User: The target is the CRISPR-associated endoribonuclease Cas2 from Chloroflexota: MRTLLIYDIVDDRIRGKVADLCLDYALKRLQYSAFIGDIPRTLSEELWLKISKLVLNQEHSIEMIPICAKDWADHRSSSGKPKPIPIVADDDDGWGERSDDDDQ
The starting binder is a nanobody, numbered sequentially along its chain: EVQLVESGGGVVQPGGSLRLSCVASRIISSSDPMAWYRQTPGNQRDWLATIFSGDATMYADSVKGRFTVSRDNAKNTVYLQMNSLRPEDTALYYCRDALNDYWGQGTLVTVSS

In silico complex, binder last:
């Protein structure tokens, strides 16, 4: 079953733990604080319970949305980066510089 | 507190095989999801595989068919069998107990000719 999980969690440490749980359950990151993957229903229910415990007494919002195969097959995706403006010093921002605040 | 200790890393030629072990300092429940990750310098950790209760397994696409996760509850050990190794598999490999949010220290795997 394709599952979309999206969340907004204020505390950085708790947000990182939720991201780790998503990865543990074979979800792939779509964007920061958004994960998607095919997991059995029982594992999605287990994941929901574990996340719910982590965010207890935390400022948060969480949506777990099942997506049927037909609708997922028709989804659209686009990504890109603006071209960097040339500067005299060579500034290269591609070296594994990644946000660690919710993406581990 | 559970301590996880990975072992079995080393240097191997492309196409070779290694088996990693992750031993817990005390009995972990057979229902704990146990995961393997790897990390290269300057990059985030990549999820590789998880073994769940009932020994259901899931794999990242990059390792599916080449890596196998398994566990031996009598030995309190989780394994990662890595076959058909490639230079891009060179990394520090971590074991993780997802239920208790514990990480091992890592074991280094180097794949080079």
């Amino acid at each position: 079953m394709r599952t979309l999980l999206i969340y907004d969690i204020v505390d950085d440490r708790i947000r990182g733990k939720v991201a780790d749980l998503c990865l543990d359950y074979a979800l792939k990151r779509l964007q920061y604080s958004a994960f998607i993957g095919d997991i059995p229903r029982t594992l999605s229910e287990e994941l929901w319970l574990k996340i719910s415990k982590l965010v207890l007494n935390q400022e948060h919002s969480i949506e777990m949305i099942p997506i049927c195969a037909k609708d997922w097959a028709d989804h659209r995706s686009s990504s890109g980066k603006p071209k960097p403006i040339p500067i005299v010093a060579d500034d290269d921002d591609g070296w594994g510089e990644r946000s660690d605040d919710d993406d581990q | 507190e559970v301590q996880l200790v990975e072992s079995g890393g080393g240097v191997v030629q492309p196409g070779g095989s290694l088996r990693l072990s992750c031993v817990a300092s005390r009995i972990i429940s057979s229902s704990d999801p146990m995961a393997w990750y790897r990390q290269t310098p300057g990059n985030q950790r990549d999820w590789l595989a998880t073994i769940f209760s009932g020994d259901a397994t899931m794999y990242a696409d990059s390792v599916k068919g080449r890596f196998t996760v398994s566990r031996d509850n009598a030995k309190n050990t989780v394994y990662l069998q890595m076959n058909s190794l490639r230079p891009e598999d060179t990394a520090l490999y971590y074991c993780r107990d997802a239920l208790n949010d514990y990480w091992g220290q890592g074991t280094l795997v180097t794949v080079s000719s």
Where does it sit?

Advisor: It covers a helical stretch of the target around L23, D24 and Y25, along with loop residue A26, strand residues K28 and I39, and helix residue L43. No binder here has been made or tested; structures and binding effects are all predictions.

User: Binder F52, in CDR2, packs against target Y25 and L43. What is the impact of F52L on binding strength?

Advisor: Predicted binding strength falls sharply, and no reliable pose emerges. Leucine is hydrophobic too, but probably cannot replace the ring's broad, flat surface.

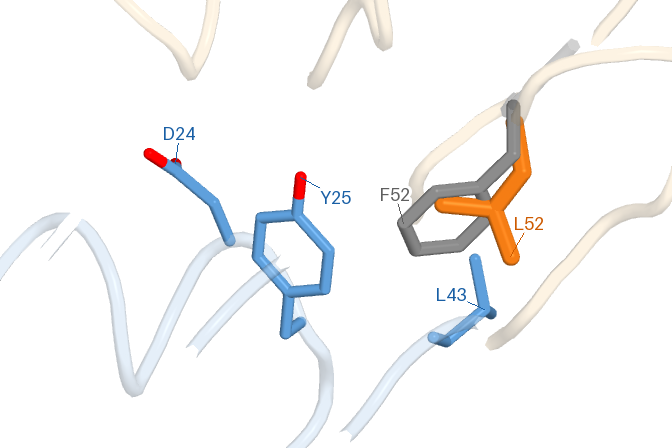
F52L laid onto the earlier pose near target D24, Y25 and L43, with the old side chain gray, the new one orange and target residues blue. Dashes in these pictures mark polar contacts in a single prediction; the text counts only contacts that most of the models share.

User: Binder M58, also in CDR2, rests on target A26 and I39. Does M58Q disrupt association?

Advisor: Yes, severely, in the prediction. The binder has no dependable placement, perhaps because a polar amide suits this nonpolar patch poorly.

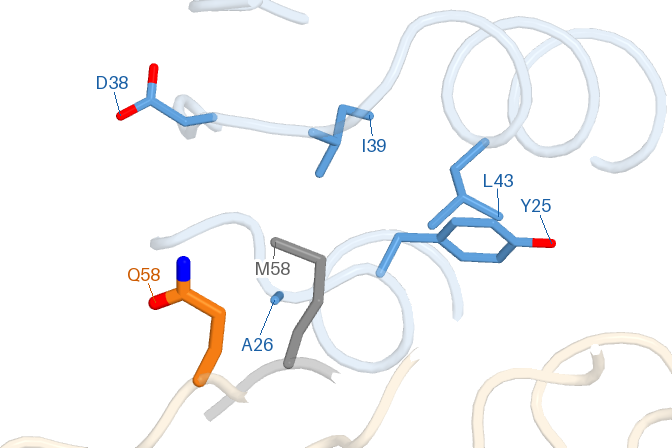
M58Q beside target A26, I39 and L43.

User: Binder R96, in CDR3, packs against target D24 and forms a salt bridge with it. With R96F, is binding tightened or loosened?

Advisor: Greatly loosened, by the look of the prediction, with no convincing pose. The ring likely leaves D24 without its positive partner.

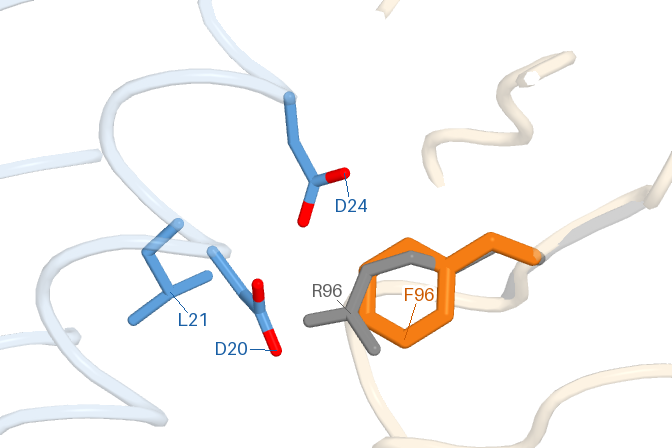
R96F laid onto the earlier pose near target D20, L21 and D24.

User: Binder A56, in CDR2, makes no lasting contact with the target. How does A56Q affect binding strength?

Advisor: Predicted binding strength increases, making this mutant the current lead. Q56 packs against target L43, apparently spanning a gap that alanine is too short to cross.

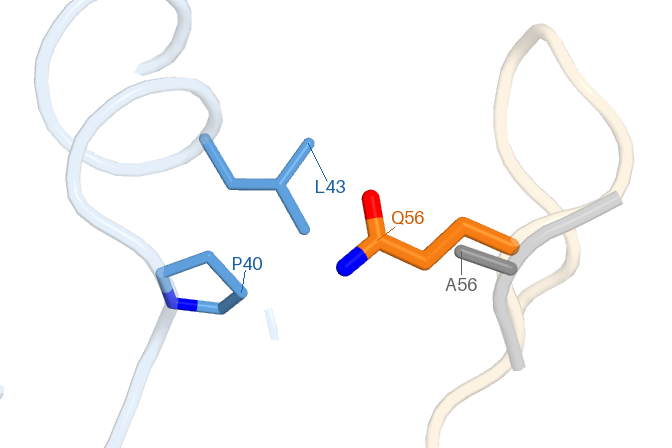
A56Q beside target P40 and L43.

User: Binder T50, in CDR2, lies against target D24 and hydrogen-bonds to its backbone. Does T50R disrupt association?

Advisor: Yes, association is predicted to suffer badly, and the pose becomes uncertain. Arginine might seem a match for aspartate, but it is probably too bulky for a spot so near the target's backbone.

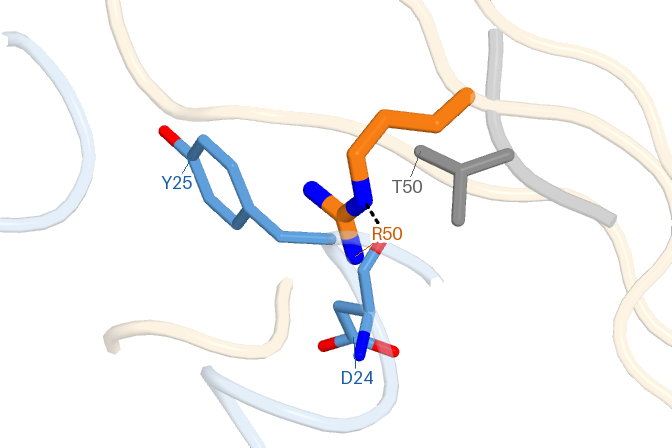
T50R beside target D24 and Y25.

User: Back to binder R96 and its salt bridge with target D24. Does R96Y tighten or loosen binding?

Advisor: The modelled binding is much looser, with no trustworthy pose. Tyrosine adds a hydroxyl but, like phenylalanine, lacks the charge that D24 seems to need.

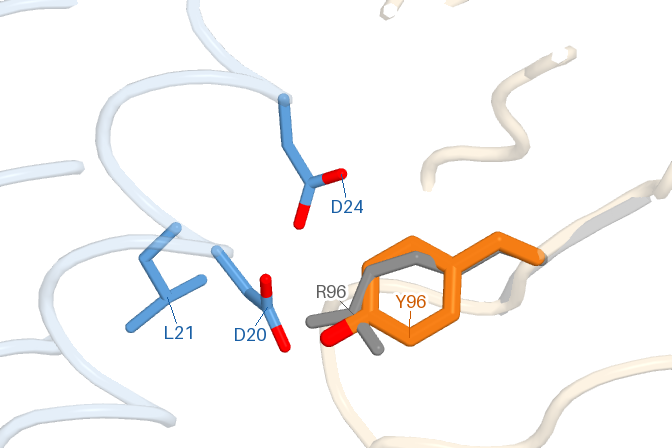
R96Y laid onto the earlier pose near target D20, L21 and D24.

User: In the current lead, which carries Q56, binder F52 still touches target Y25 and L43. What does F52L do to binding strength here?

Advisor: Computed binding strength drops steeply, again without a settled pose. The added packing from Q56 apparently cannot offset losing the ring.

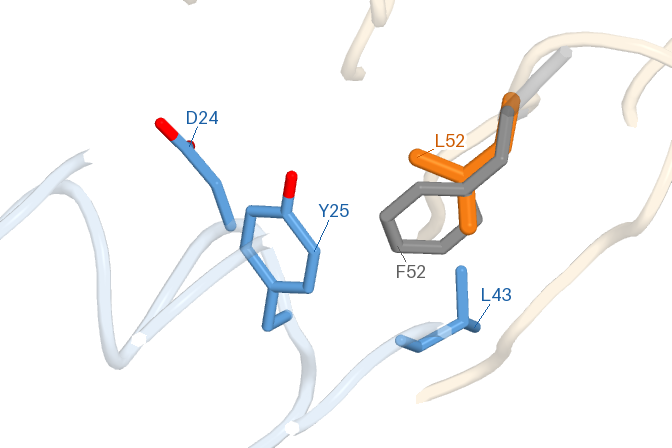
F52L beside target D24, Y25 and L43.

User: Does T50N, replacing the binder threonine that hydrogen-bonds to the backbone of target D24, disrupt association?

Advisor: Yes, it is predicted to be heavily disrupted, leaving no clear placement. Asparagine can hydrogen-bond too, so threonine's compact shape and precisely placed hydroxyl may be what matters.

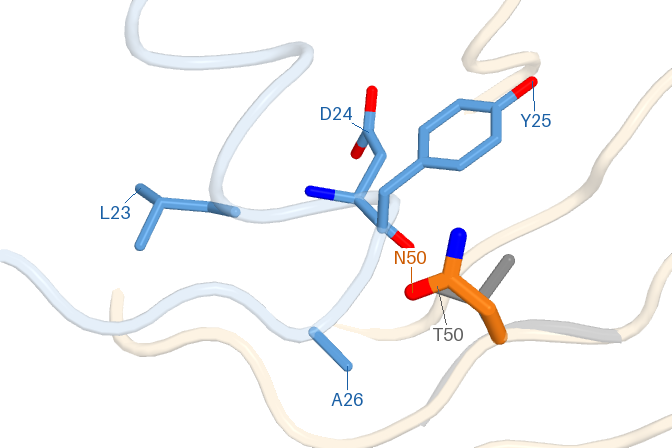
T50N laid onto the earlier pose near target L23, D24, Y25 and A26.

User: Binder D101, in CDR3, sits near the like charge of target D20. With D101E, is binding tighter or looser?

Advisor: Looser, according to the prediction. E101 gains a salt bridge with target K17, which would normally help, so the contacts do not explain the loss.

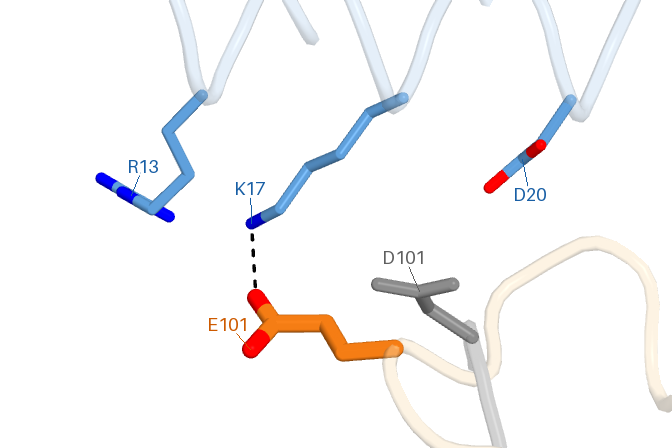
D101E beside target R13, K17 and D20.

User: Binder A35, in CDR1, only grazes target D24. What is the impact of A35G?

Advisor: Predicted binding strength decreases. Glycine makes no lasting target contact, and removing the methyl group may also leave this part of the binder less firmly packed.

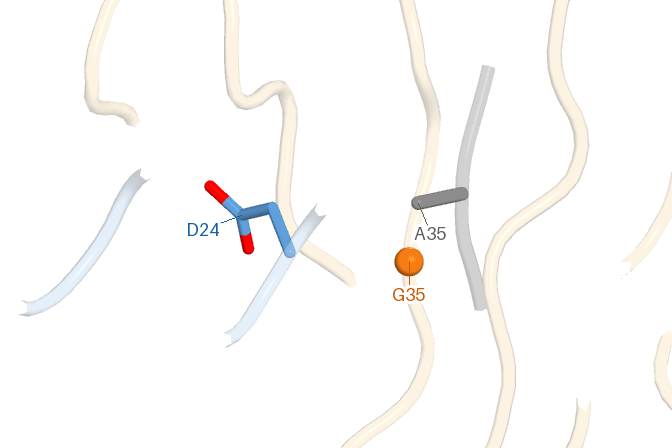
A35G beside target D24.

User: Binder L99, in CDR3, just brushes target K50, a helix residue. Does L99Q disrupt association?

Advisor: Yes, strongly, as modelled, and no reliable pose remains. So faint an original contact does not account for so large a loss.

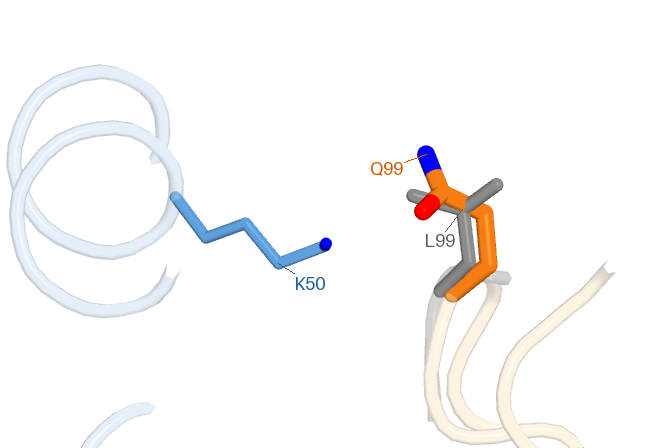
L99Q laid onto the earlier pose near target K50.

User: Binder Q56 packs against target L43. Is binding tightened or loosened by Q56Y?

Advisor: Tightened, the prediction suggests, and this mutant becomes the current lead. Y56 keeps L43 and also reaches P40 in a target loop, while binder D101 now packs against target K17. The broad ring probably covers the nonpolar proline and leucine better than glutamine does.

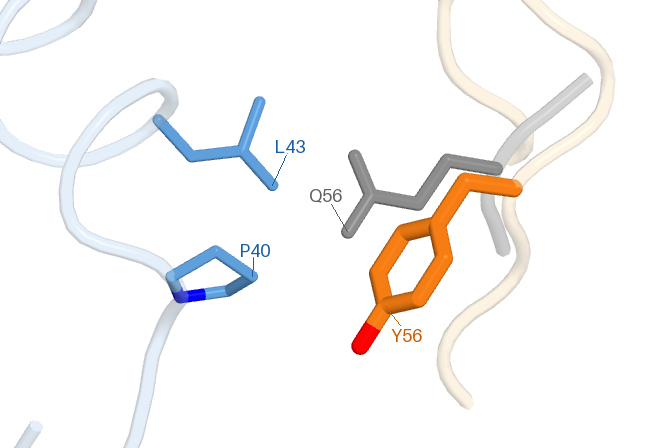
Q56Y beside target P40 and L43.

User: With Y56 in place, binder F52 still lies on target Y25 and L43. How does F52Q change binding strength?

Advisor: Expected binding strength falls a long way, and the pose is unresolved. A flexible, polar side chain is likely a poor substitute for a ring against these residues.

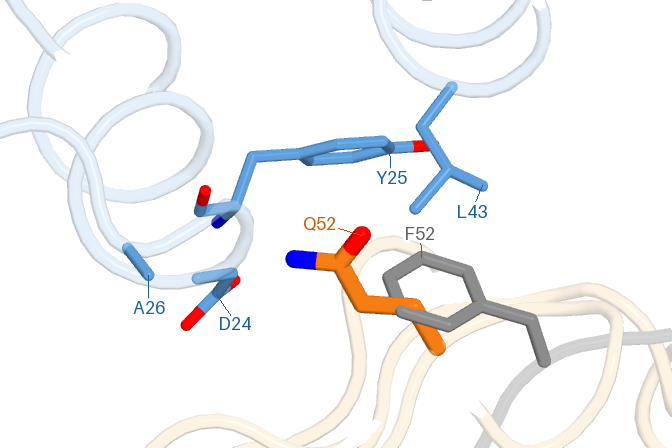
F52Q beside target D24, Y25, A26 and L43.

User: And does F52L, at that same contact with target Y25 and L43, disrupt association in the current lead?

Advisor: Yes, the predicted disruption is severe here too, with no credible pose. Even with Y56 sharing L43, hydrophobicity alone seems insufficient at position 52.

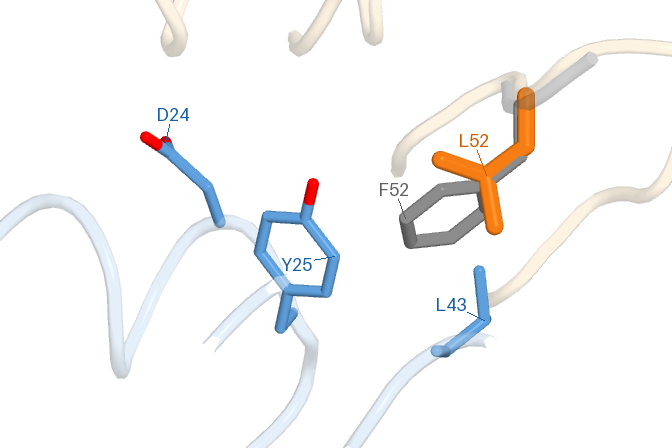
F52L laid onto the earlier pose near target D24, Y25 and L43.

User: What about F52Y, again facing target Y25 and L43: tighter or looser?

Advisor: Seemingly neither, as computed, so the current lead keeps F52. Y52 preserves the packing and adds a hydrogen bond to the backbone of target D24, with no clear benefit. Taken with leucine and glutamine, this suggests that the aromatic ring is the essential feature.

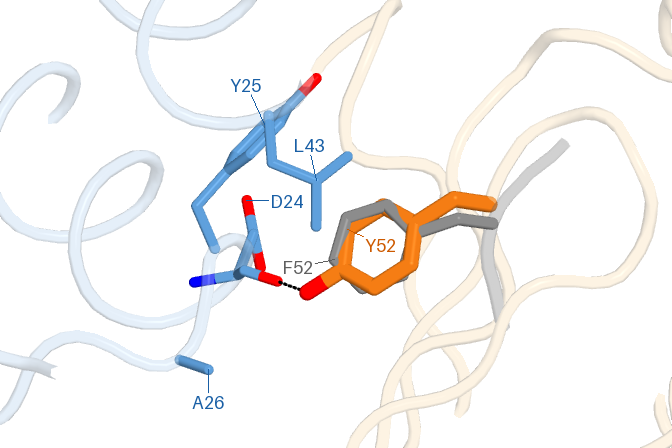
F52Y beside target D24, Y25, A26 and L43.

User: Binder L99 still makes only glancing contact with target K50. What is the impact of L99E?

Advisor: Predicted binding strength increases, and this mutant becomes the current lead. E99 forms a salt bridge with K50. Glutamine is similar in size but neutral and fares far worse, so the negative charge probably supplies the gain.

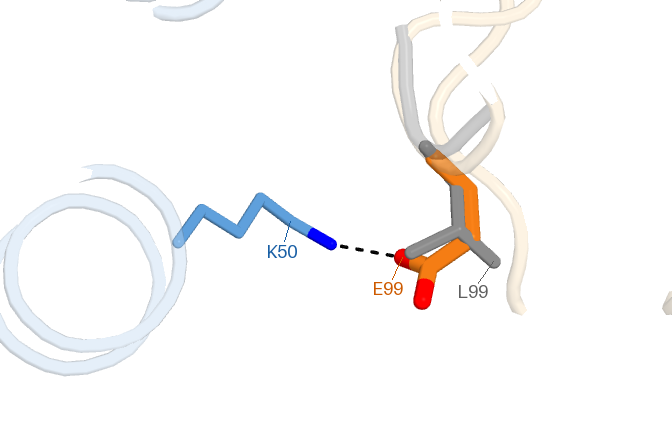
L99E beside target K50.

User: Which design is best overall?

Advisor: The one carrying A56Y, reached by way of glutamine, and L99E. It is predicted to bind far better than the starting nanobody, with a confidently modelled interface. Its sequence is: EVQLVESGGGVVQPGGSLRLSCVASRIISSSDPMAWYRQTPGNQRDWLATIFSGDYTMYADSVKGRFTVSRDNAKNTVYLQMNSLRPEDTALYYCRDAENDYWGQGTLVTVSS

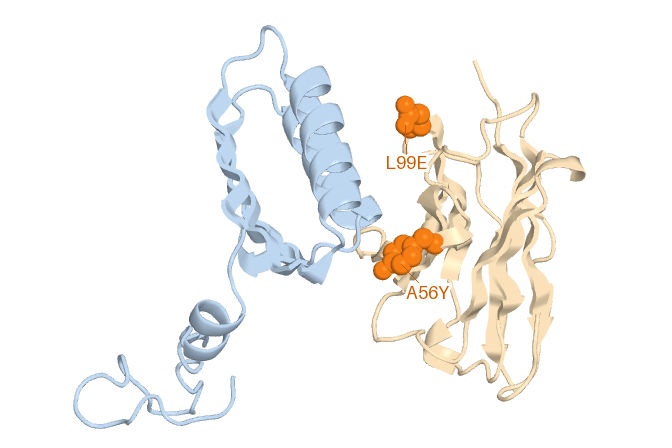
The whole final complex, with the target pale blue, the binder pale orange and the side chains that differ from the start as orange spheres.

User: So what does this target want from a binder?

Advisor: The predictions favor a cluster around target D24: a positive R96 for the salt bridge, a compact T50 for the backbone hydrogen bond, and alanine rather than glycine at binder position 35. Beside it, they favor an aromatic ring at 52 against target Y25 and L43, tyrosine at 56 over P40 and L43, and nonpolar M58 on A26 and I39. Toward the target's lysines, they favor glutamate at 99 for K50 and aspartate at 101, which pairs with K17 in the final model.

The binder's framework contributes too, although no edit probes it: Y37 and W47 pack against target L23 and hydrogen-bond to the nearby backbone, and D61 pairs with target K28.

The predictions argue against losing the ring at 52, trading the charge at 96 for a ring, enlarging 50, placing glutamine at 58 or 99, and lengthening 101 to glutamate.